Researcher: The target is the bacterial endoribonuclease YbeY: MKAYARAALALLSADGADVRVRVVGDAAIARWNRDFLGRDRPTNVLSFPEVGGVPARGARVAGDIVVSAPTCLSETVGWKEAPEARVFFFVLHGILHLAGYGHEKGGAPARRMRRKELALYRRVLDEEGRGRIR

The starting design is a 79-residue minibinder: MKNKKSLGGEYTDDELQEMLSGDLKDIVKNFPKYSLAEQKEYIIDAEYVIEFIADYGFKKSAKAEKKALKKLKKYFKSQ

The two are predicted to dock like this:
Amino acid sequence: MKAYARAALALLSADGADVRVRVVGDAAIARWNRDFLGRDRPTNVLSFPEVGGVPARGARVAGDIVVSAPTCLSETVGWKEAPEARVFFFVLHGILHLAGYGHEKGGAPARRMRRKELALYRRVLDEEGRGRIR
Amino acid sequence: MKNKKSLGGEYTDDELQEMLSGDLKDIVKNFPKYSLAEQKEYIIDAEYVIEFIADYGFKKSAKAEKKALKKLKKYFKSQ
Repeated sequence: MKAYARAALALLSADGADVRVRVVGDAAIARWNRDFLGRDRPTNVLSFPEVGGVPARGARVAGDIVVSAPTCLSETVGWKEAPEARVFFFVLHGILHLAGYGHEKGGAPARRMRRKELALYRRVLDEEGRGRIR
Repeated sequence: MKNKKSLGGEYTDDELQEMLSGDLKDIVKNFPKYSLAEQKEYIIDAEYVIEFIADYGFKKSAKAEKKALKKLKKYFKSQ
């Protein structure tokens, strides 16, 4: 996971980033979701920016990402990548939120974020070579 | 509907393809307004998006992306 996250941050030019990734199970992430967001259900990923407010493009990328491996794997059934690469897709989603994607002013923040997500996922897997091997 | 190959579990396959189509229309329309750096970044990213969505069976979307990318590359080189 560390290598994938570092590669993604490098491709985003997010030098000096301080991102912590926590891989947990459904019970743990449901507890986090309930305790912090008032939602009593599992989710695939939660992100917690270190700086208050909405993350901005171009600012330092810093925060925590909590991801449920069971939920991530259940949502990527039929994907050809190895389990770690499948979970990384959701970690990448959290990294993009911490980097300010999806919060831009304009008509299509979600579409722009989704396109970047697809591009970076493939680029990281190509650079690391691990998704292709397993 | 169809959700066996949804990307990230948030969207059905039909919803994701509609998002890609809508995003592509916006990019083609606004490409001349992007900076040269932004144009170059899109061109690099688009090749990876095409590979990914083709691998996941979105062949019509991949074909549309490839056709648009060809035109946008010509535009970029002409500047």

Where does it sit?

Modeller: Mostly along a target helix bearing Arg111, Arg114, Arg115, Lys116, Arg122 and Arg123, with less polar footholds at Leu118, Ala119 and nearby Trp79. All structures and binding outcomes here are computed, not measured. Edited residues are always the binder's, and the partners they touch are the target's.

Researcher: Tyr56 rests on Trp79 and hydrogen-bonds to Glu81. Should I expect Tyr56 to His to change binding?

Modeller: Yes, predicted binding is far better. His56 keeps both contacts, while binder Glu18 gains a salt bridge to Arg111 and binder Asp23 loses one to Arg115. The smaller polar ring may fit better, though the contacts hardly explain so large a gain. This becomes the baseline.

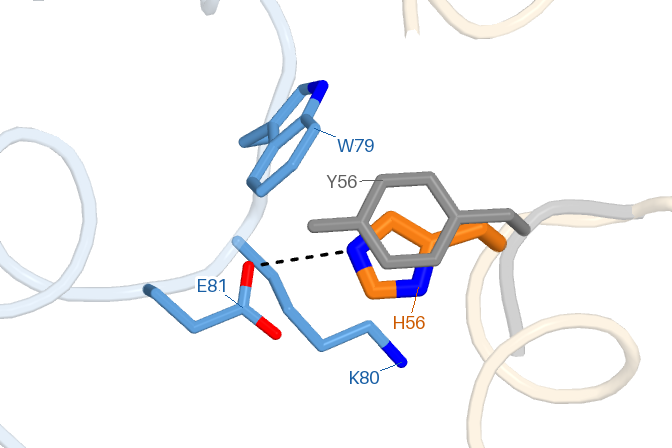
Tyr56 to His, with the old side chain gray, the new one orange, and target Trp79, Lys80 and Glu81 blue. Each close-up shows one of several predicted models, with close polar atoms joined by dashes; a bond that most other predictions lack is treated as absent in the text.

Researcher: Gly8 has no steady partner, and Tyr42 lies against Arg115, hydrogen-bonding to it. Do Gly8 to Ala and Tyr42 to His make the binder less effective?

Modeller: No, more effective, by prediction. The pose shifts: Ala8 touches Phe90 and makes a backbone hydrogen bond to target Asn44, while His42 only grazes Arg112. The methyl may anchor the loop, but neither edit can be credited alone. Both join the baseline.

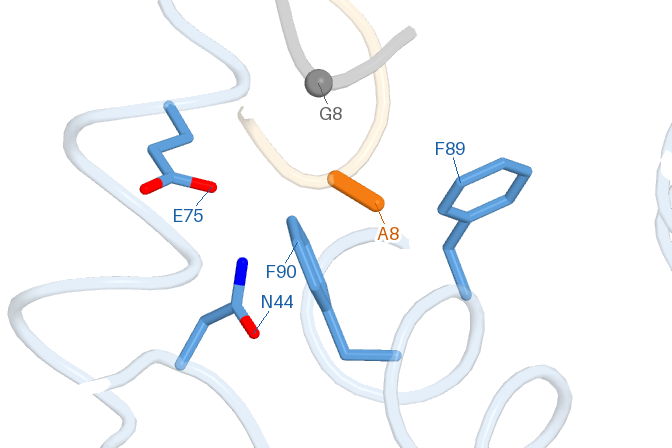
Gly8 to Ala, with target Asn44, Glu75, Phe89 and Phe90.

Researcher: Asp23 touches Arg111 and forms salt bridges with Arg112 and Arg115. What would you expect from Asp23 to Thr?

Modeller: Weaker predicted binding, so the baseline stays. Thr23 touches Arg111 and Arg115 but cannot form salt bridges, and binder Leu20 loses its contacts. Those losses probably matter when nothing offsets them.

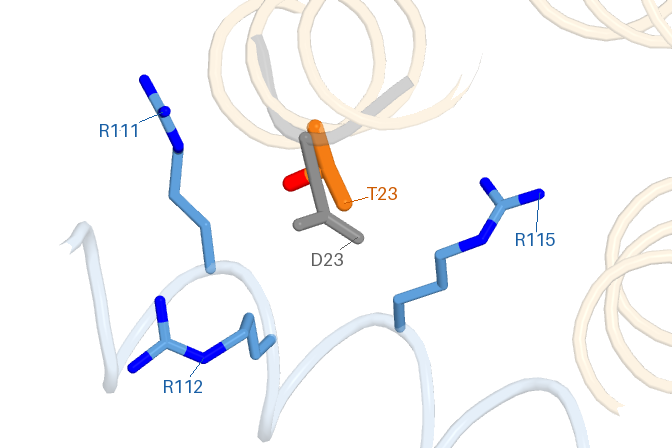
Asp23 to Thr, with target Arg111, Arg112 and Arg115.

Researcher: Binder Ile44 just brushes Arg123. Tell me plainly whether Ile44 to Thr helps or harms.

Modeller: Neither, really, in the prediction, and it is not kept. Thr44 makes the same glancing contact, suggesting a peripheral position.

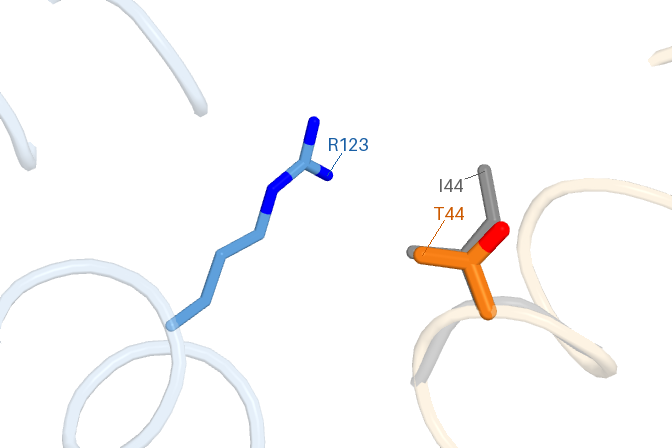
Ile44 to Thr, with target Arg123.

Researcher: Imagine the baseline with Ile44 to Thr plus Ser21 to Gly, where the serine has no steady contact. How would affinity compare?

Modeller: Predicted affinity is comparable. Gly21 finds no partner and Thr44 again skims Arg123, so both seem to contribute little. Neither is carried forward.

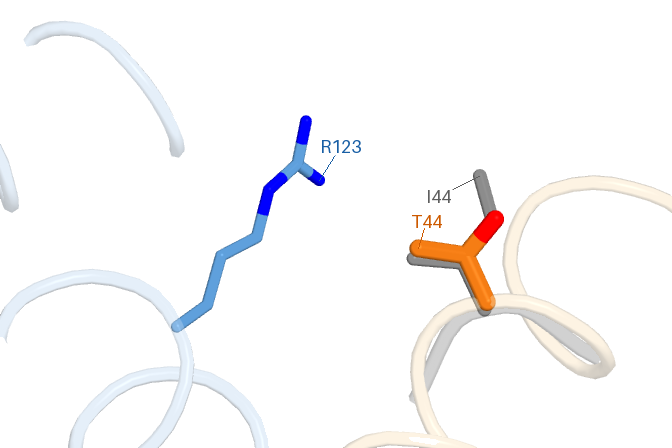
Ile44 to Thr in this paired trial, with target Arg123.

Researcher: Ala8 contacts Asn44 and Phe90, and Asp26 pairs with Arg111. Would Ala8 to His with Asp26 to Glu leave binding intact?

Modeller: No, modelled binding worsens, and both are dropped. His8 touches Phe89, Phe90 and His93 and hydrogen-bonds to Arg114 and Glu117, but loses the Asn44 bond. Glu26 has no steady partner. The lost bond and salt bridge may outweigh the additions, though the edits' effects cannot be separated.

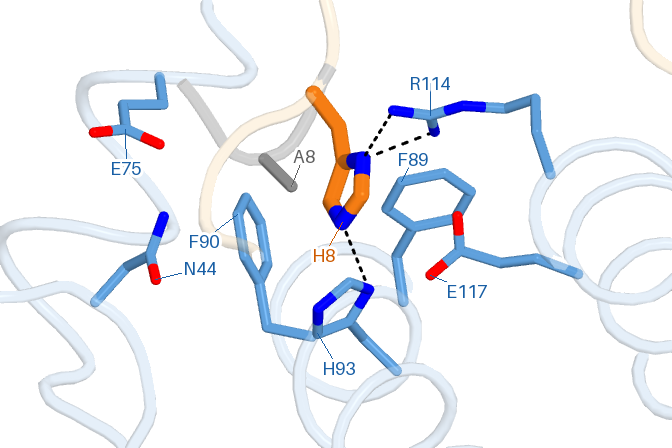
Ala8 to His, with target Asn44, Phe89, Phe90, His93, Arg114 and Glu117.

Researcher: Neither Lys2 nor Ala46 steadily touches the target. Do Lys2 to Ser and Ala46 to Ile make the binder less effective?

Modeller: No, it is predicted to be about equally effective. Ser2 stays free and Ile46 scarcely reaches Arg115, probably too little to matter. The baseline stands.

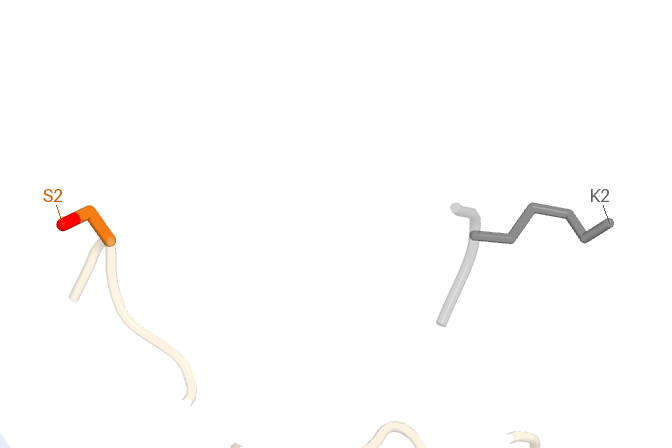
Lys2 to Ser, with the old binder laid onto the new pose and no target residue close enough to draw.

Researcher: Leu20 nestles against Arg115 and Leu118, its backbone hydrogen-bonding to Arg115. What would Leu20 to Tyr do, if anything?

Modeller: I would expect far weaker binding, so leucine stays. Tyr20 hydrogen-bonds to Trp79 in a shifted pose, where binder Leu7 leaves Trp79 and binder Tyr11 and Leu16 leave Arg114. The ring probably cannot fit the leucine's space.

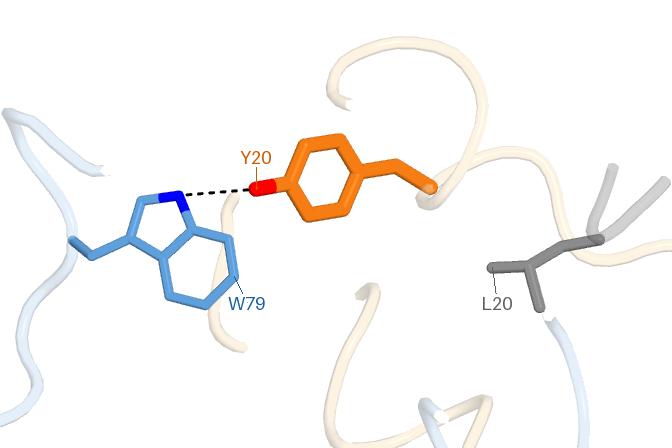
Leu20 to Tyr, with target Trp79 and the old binder laid onto the new pose.

Researcher: Tyr48 lies across Ala119, Arg122, Arg123 and Asp126. Does Tyr48 to Glu help or harm?

Modeller: It harms predicted binding and is set aside. Glu48 retains the first three contacts and forms a salt bridge with Arg122, but sits near the like-charged Asp126. A broad, uncharged ring probably suits this mixed surface better.

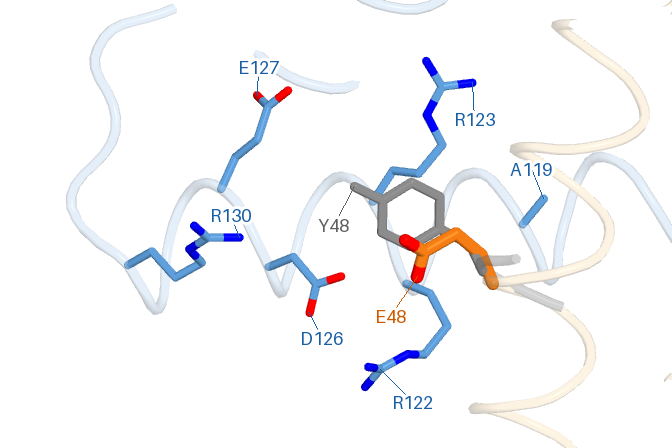
Tyr48 to Glu, with target Ala119, Arg122, Arg123 and Asp126.

Researcher: Glu65 forms a salt bridge with Arg115. How would a version differing only by Glu65 to Asp compare?

Modeller: Its predicted affinity is lower, so glutamate remains. Asp65 keeps the bridge. Its shorter reach might strain the pairing, but the contacts do not explain the decline.

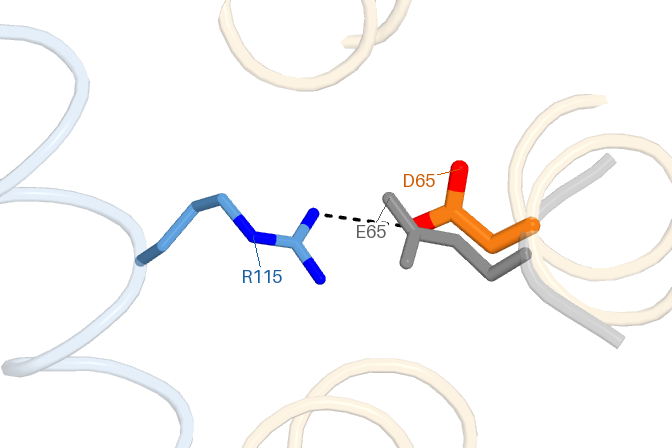
Glu65 to Asp, with target Arg115.

Researcher: Gly22 grazes Arg111, and Ser35 has no steady partner. Should Gly22 to Gln with Ser35 to Thr change binding?

Modeller: They are expected to leave it intact. Gln22 leans on Arg111 and Thr35 stays free, so the extra contact seems to add little. Neither is kept.

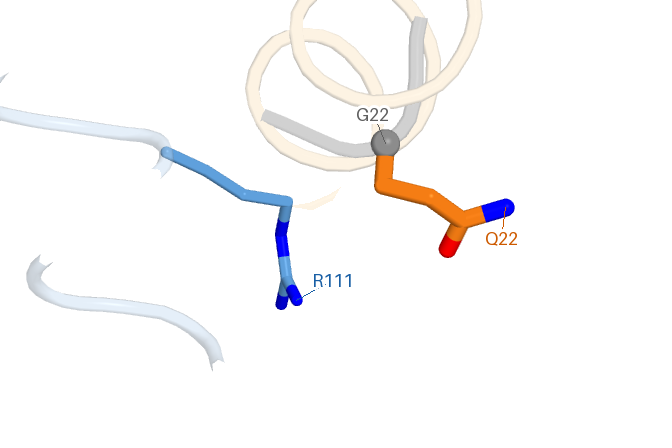
Gly22 to Gln, with target Arg111.

Researcher: Asp23 bridges Arg112 and Arg115, while Phe52 touches Trp79, Leu118 and Tyr121. Do Asp23 to Ser and Phe52 to Leu make the binder less effective?

Modeller: No, computed binding is about equal, and the baseline stays. Ser23 touches Arg111 and hydrogen-bonds to Arg115, and Leu52 trades Trp79 for Arg122. Binder Leu20 loses its contacts, but binder Lys5 gains Glu75 and Trp79, possibly offsetting that and the lost salt bridges.

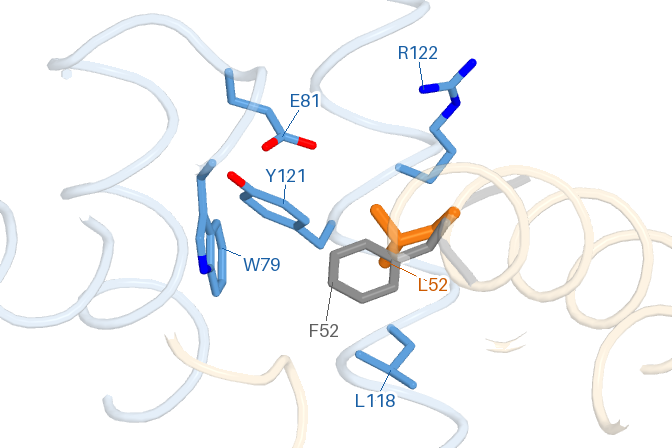
Phe52 to Leu, with target Trp79, Leu118, Tyr121 and Arg122.

Researcher: Returning to Leu20, against Arg115 and Leu118, what would you expect from Leu20 to Arg?

Modeller: Far weaker predicted binding, so it is discarded. Arg20 finds no steady partner, and the pose shifts, moving binder Leu7 from Trp79 to target Leu37 and Phe48. Like tyrosine, arginine is probably too large and polar here, and Arg115 may repel it.

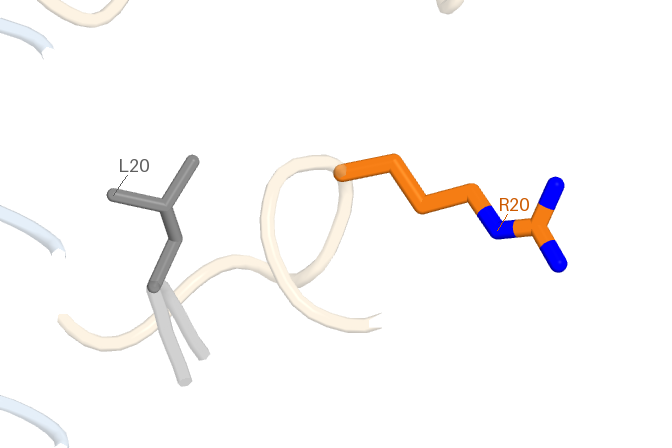
Leu20 to Arg, with the old binder laid onto the new pose and no target residue close enough to draw.

Researcher: His42 brushes Arg112, and His56 contacts Trp79 and Glu81. Do His42 to Val and His56 to Leu help or harm?

Modeller: Together they harm modelled binding, so both histidines stay. The pose shifts, Val42 has no steady contact, and Leu56 keeps only Trp79. Leucine's inability to hydrogen-bond to Glu81 may contribute, but this trial does not isolate it.

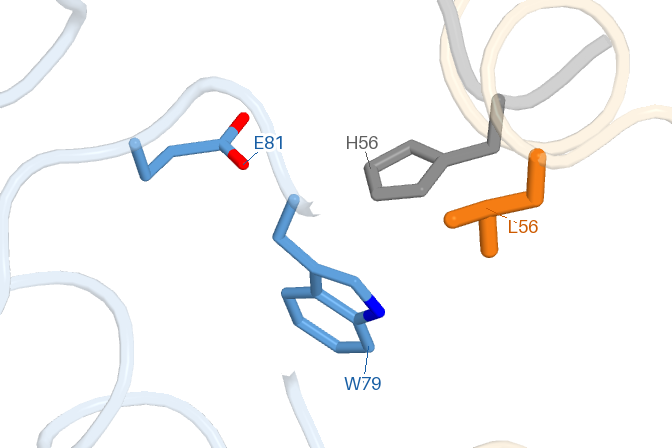
His56 to Leu, with target Trp79 and Glu81.

Researcher: Tyr48 spans target Ala119 through Asp126. With only Tyr48 to Val, how would affinity compare?

Modeller: It is predicted to be lower, so tyrosine stays. Val48 touches Ala119, Arg122 and Arg123 but misses Asp126, and binder His56 loses its Glu81 bond. As with glutamate, the ring's coverage seems hard to replace.

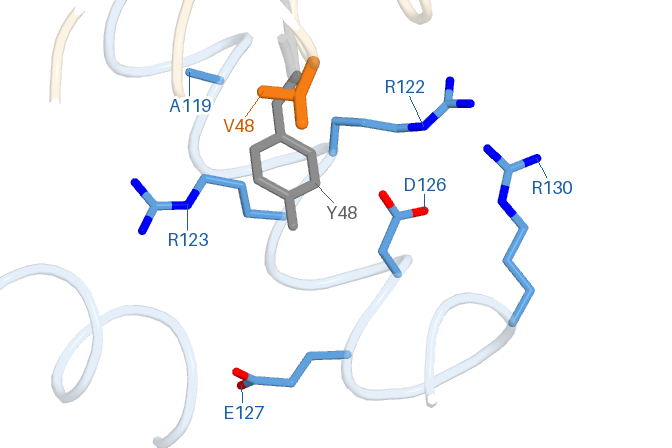
Tyr48 to Val, with target Ala119, Arg122, Arg123 and Asp126.

Researcher: Phe52 sits against Trp79, Leu118 and Tyr121, and Glu65 pairs with Arg115. Would Phe52 to Val with Glu65 to Arg change binding?

Modeller: Predicted binding is roughly unchanged, as is the baseline. Val52 trades Trp79 for Arg122, Arg65 puts positive charge near Arg115, and binder Leu20 disengages. Binder Lys5 again gains Glu75 and Trp79, so a smaller residue at 52 may allow compensation by the loop.

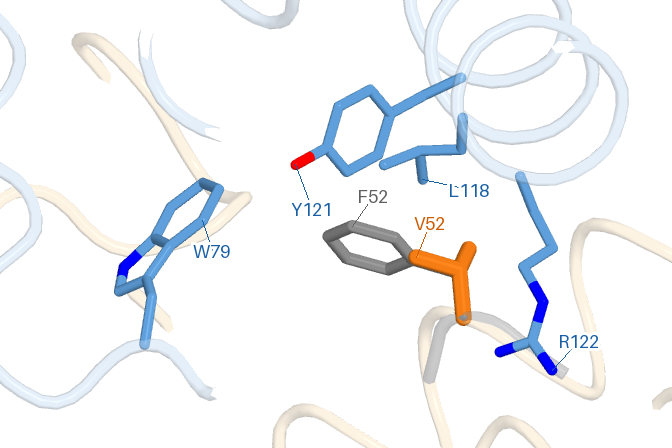
Phe52 to Val, with target Trp79, Leu118, Tyr121 and Arg122.

Researcher: Met19 touches Ala110 and Arg111, and Val49 touches Arg115 and Ala119. Do Met19 to Trp and Val49 to Gln make the binder less effective?

Modeller: Yes, far less effective in the prediction, and neither is kept. Trp19 has the same partners, while Gln49 adds Leu118 and a hydrogen bond to Arg115. Binder Leu20 loses Leu118. Crowding or burial of a polar amide could be costly, but either edit may be responsible.

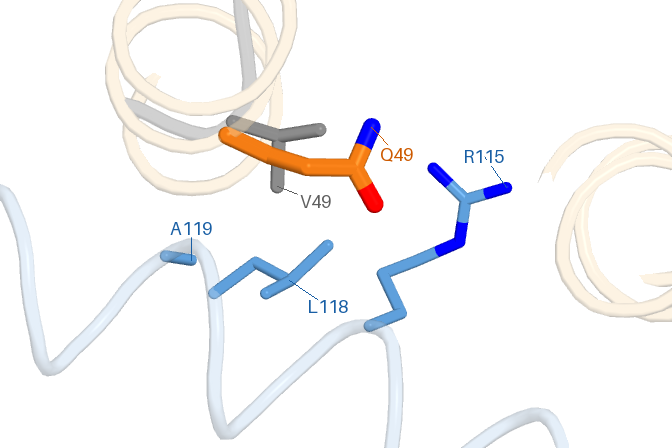
Val49 to Gln, with target Arg115, Leu118 and Ala119.

Researcher: Ile27 rests on Arg115, Glu65's salt-bridge partner. What would Ile27 to Lys with Glu65 to Leu do?

Modeller: I would expect them to weaken binding greatly, and both are dropped. Lys27 brings like charge near Arg115, Leu65 has no steady contact, and binder Leu20 lets go of Arg115. Repulsion and lost packing, without new loop contacts, plausibly combine.

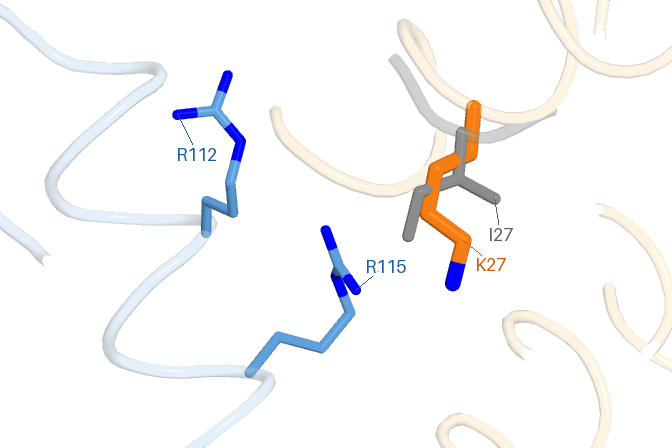
Ile27 to Lys, with target Arg112 and Arg115.

Researcher: Which design is best overall?

Modeller: The one carrying Gly8 to Ala, Tyr42 to His and Tyr56 to His. Its interface is confidently modelled, and it is predicted to bind far better than the start: MKNKKSLAGEYTDDELQEMLSGDLKDIVKNFPKYSLAEQKEHIIDAEYVIEFIADHGFKKSAKAEKKALKKLKKYFKSQ

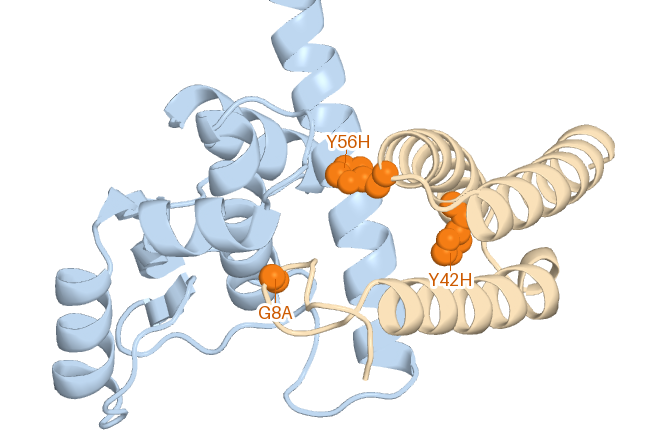
The whole final complex, with the target pale blue, the binder pale orange and side chains that differ from the start as orange spheres.

Researcher: What does this target want from a binder?

Modeller: The predictions favor leucine at binder position 20 against target Arg115 and Leu118, a broad tyrosine ring at 48, and a small polar ring, histidine, at 56 beside target Trp79 and Glu81. On paired evidence only, they favor alanine at 8, histidine at 42 and nonpolar side chains at 27 and 49.

Around these, binder Asp23 and Glu65 suit the target's arginines, although each can be replaced without predicted loss when a smaller nonpolar residue also replaces Phe52. Binder positions 2, 21, 22, 35, 44 and 46 appear tolerant. The predictions argue against large polar residues at 20, removing the ring at 48, and uncompensated positive charge beside target Arg115.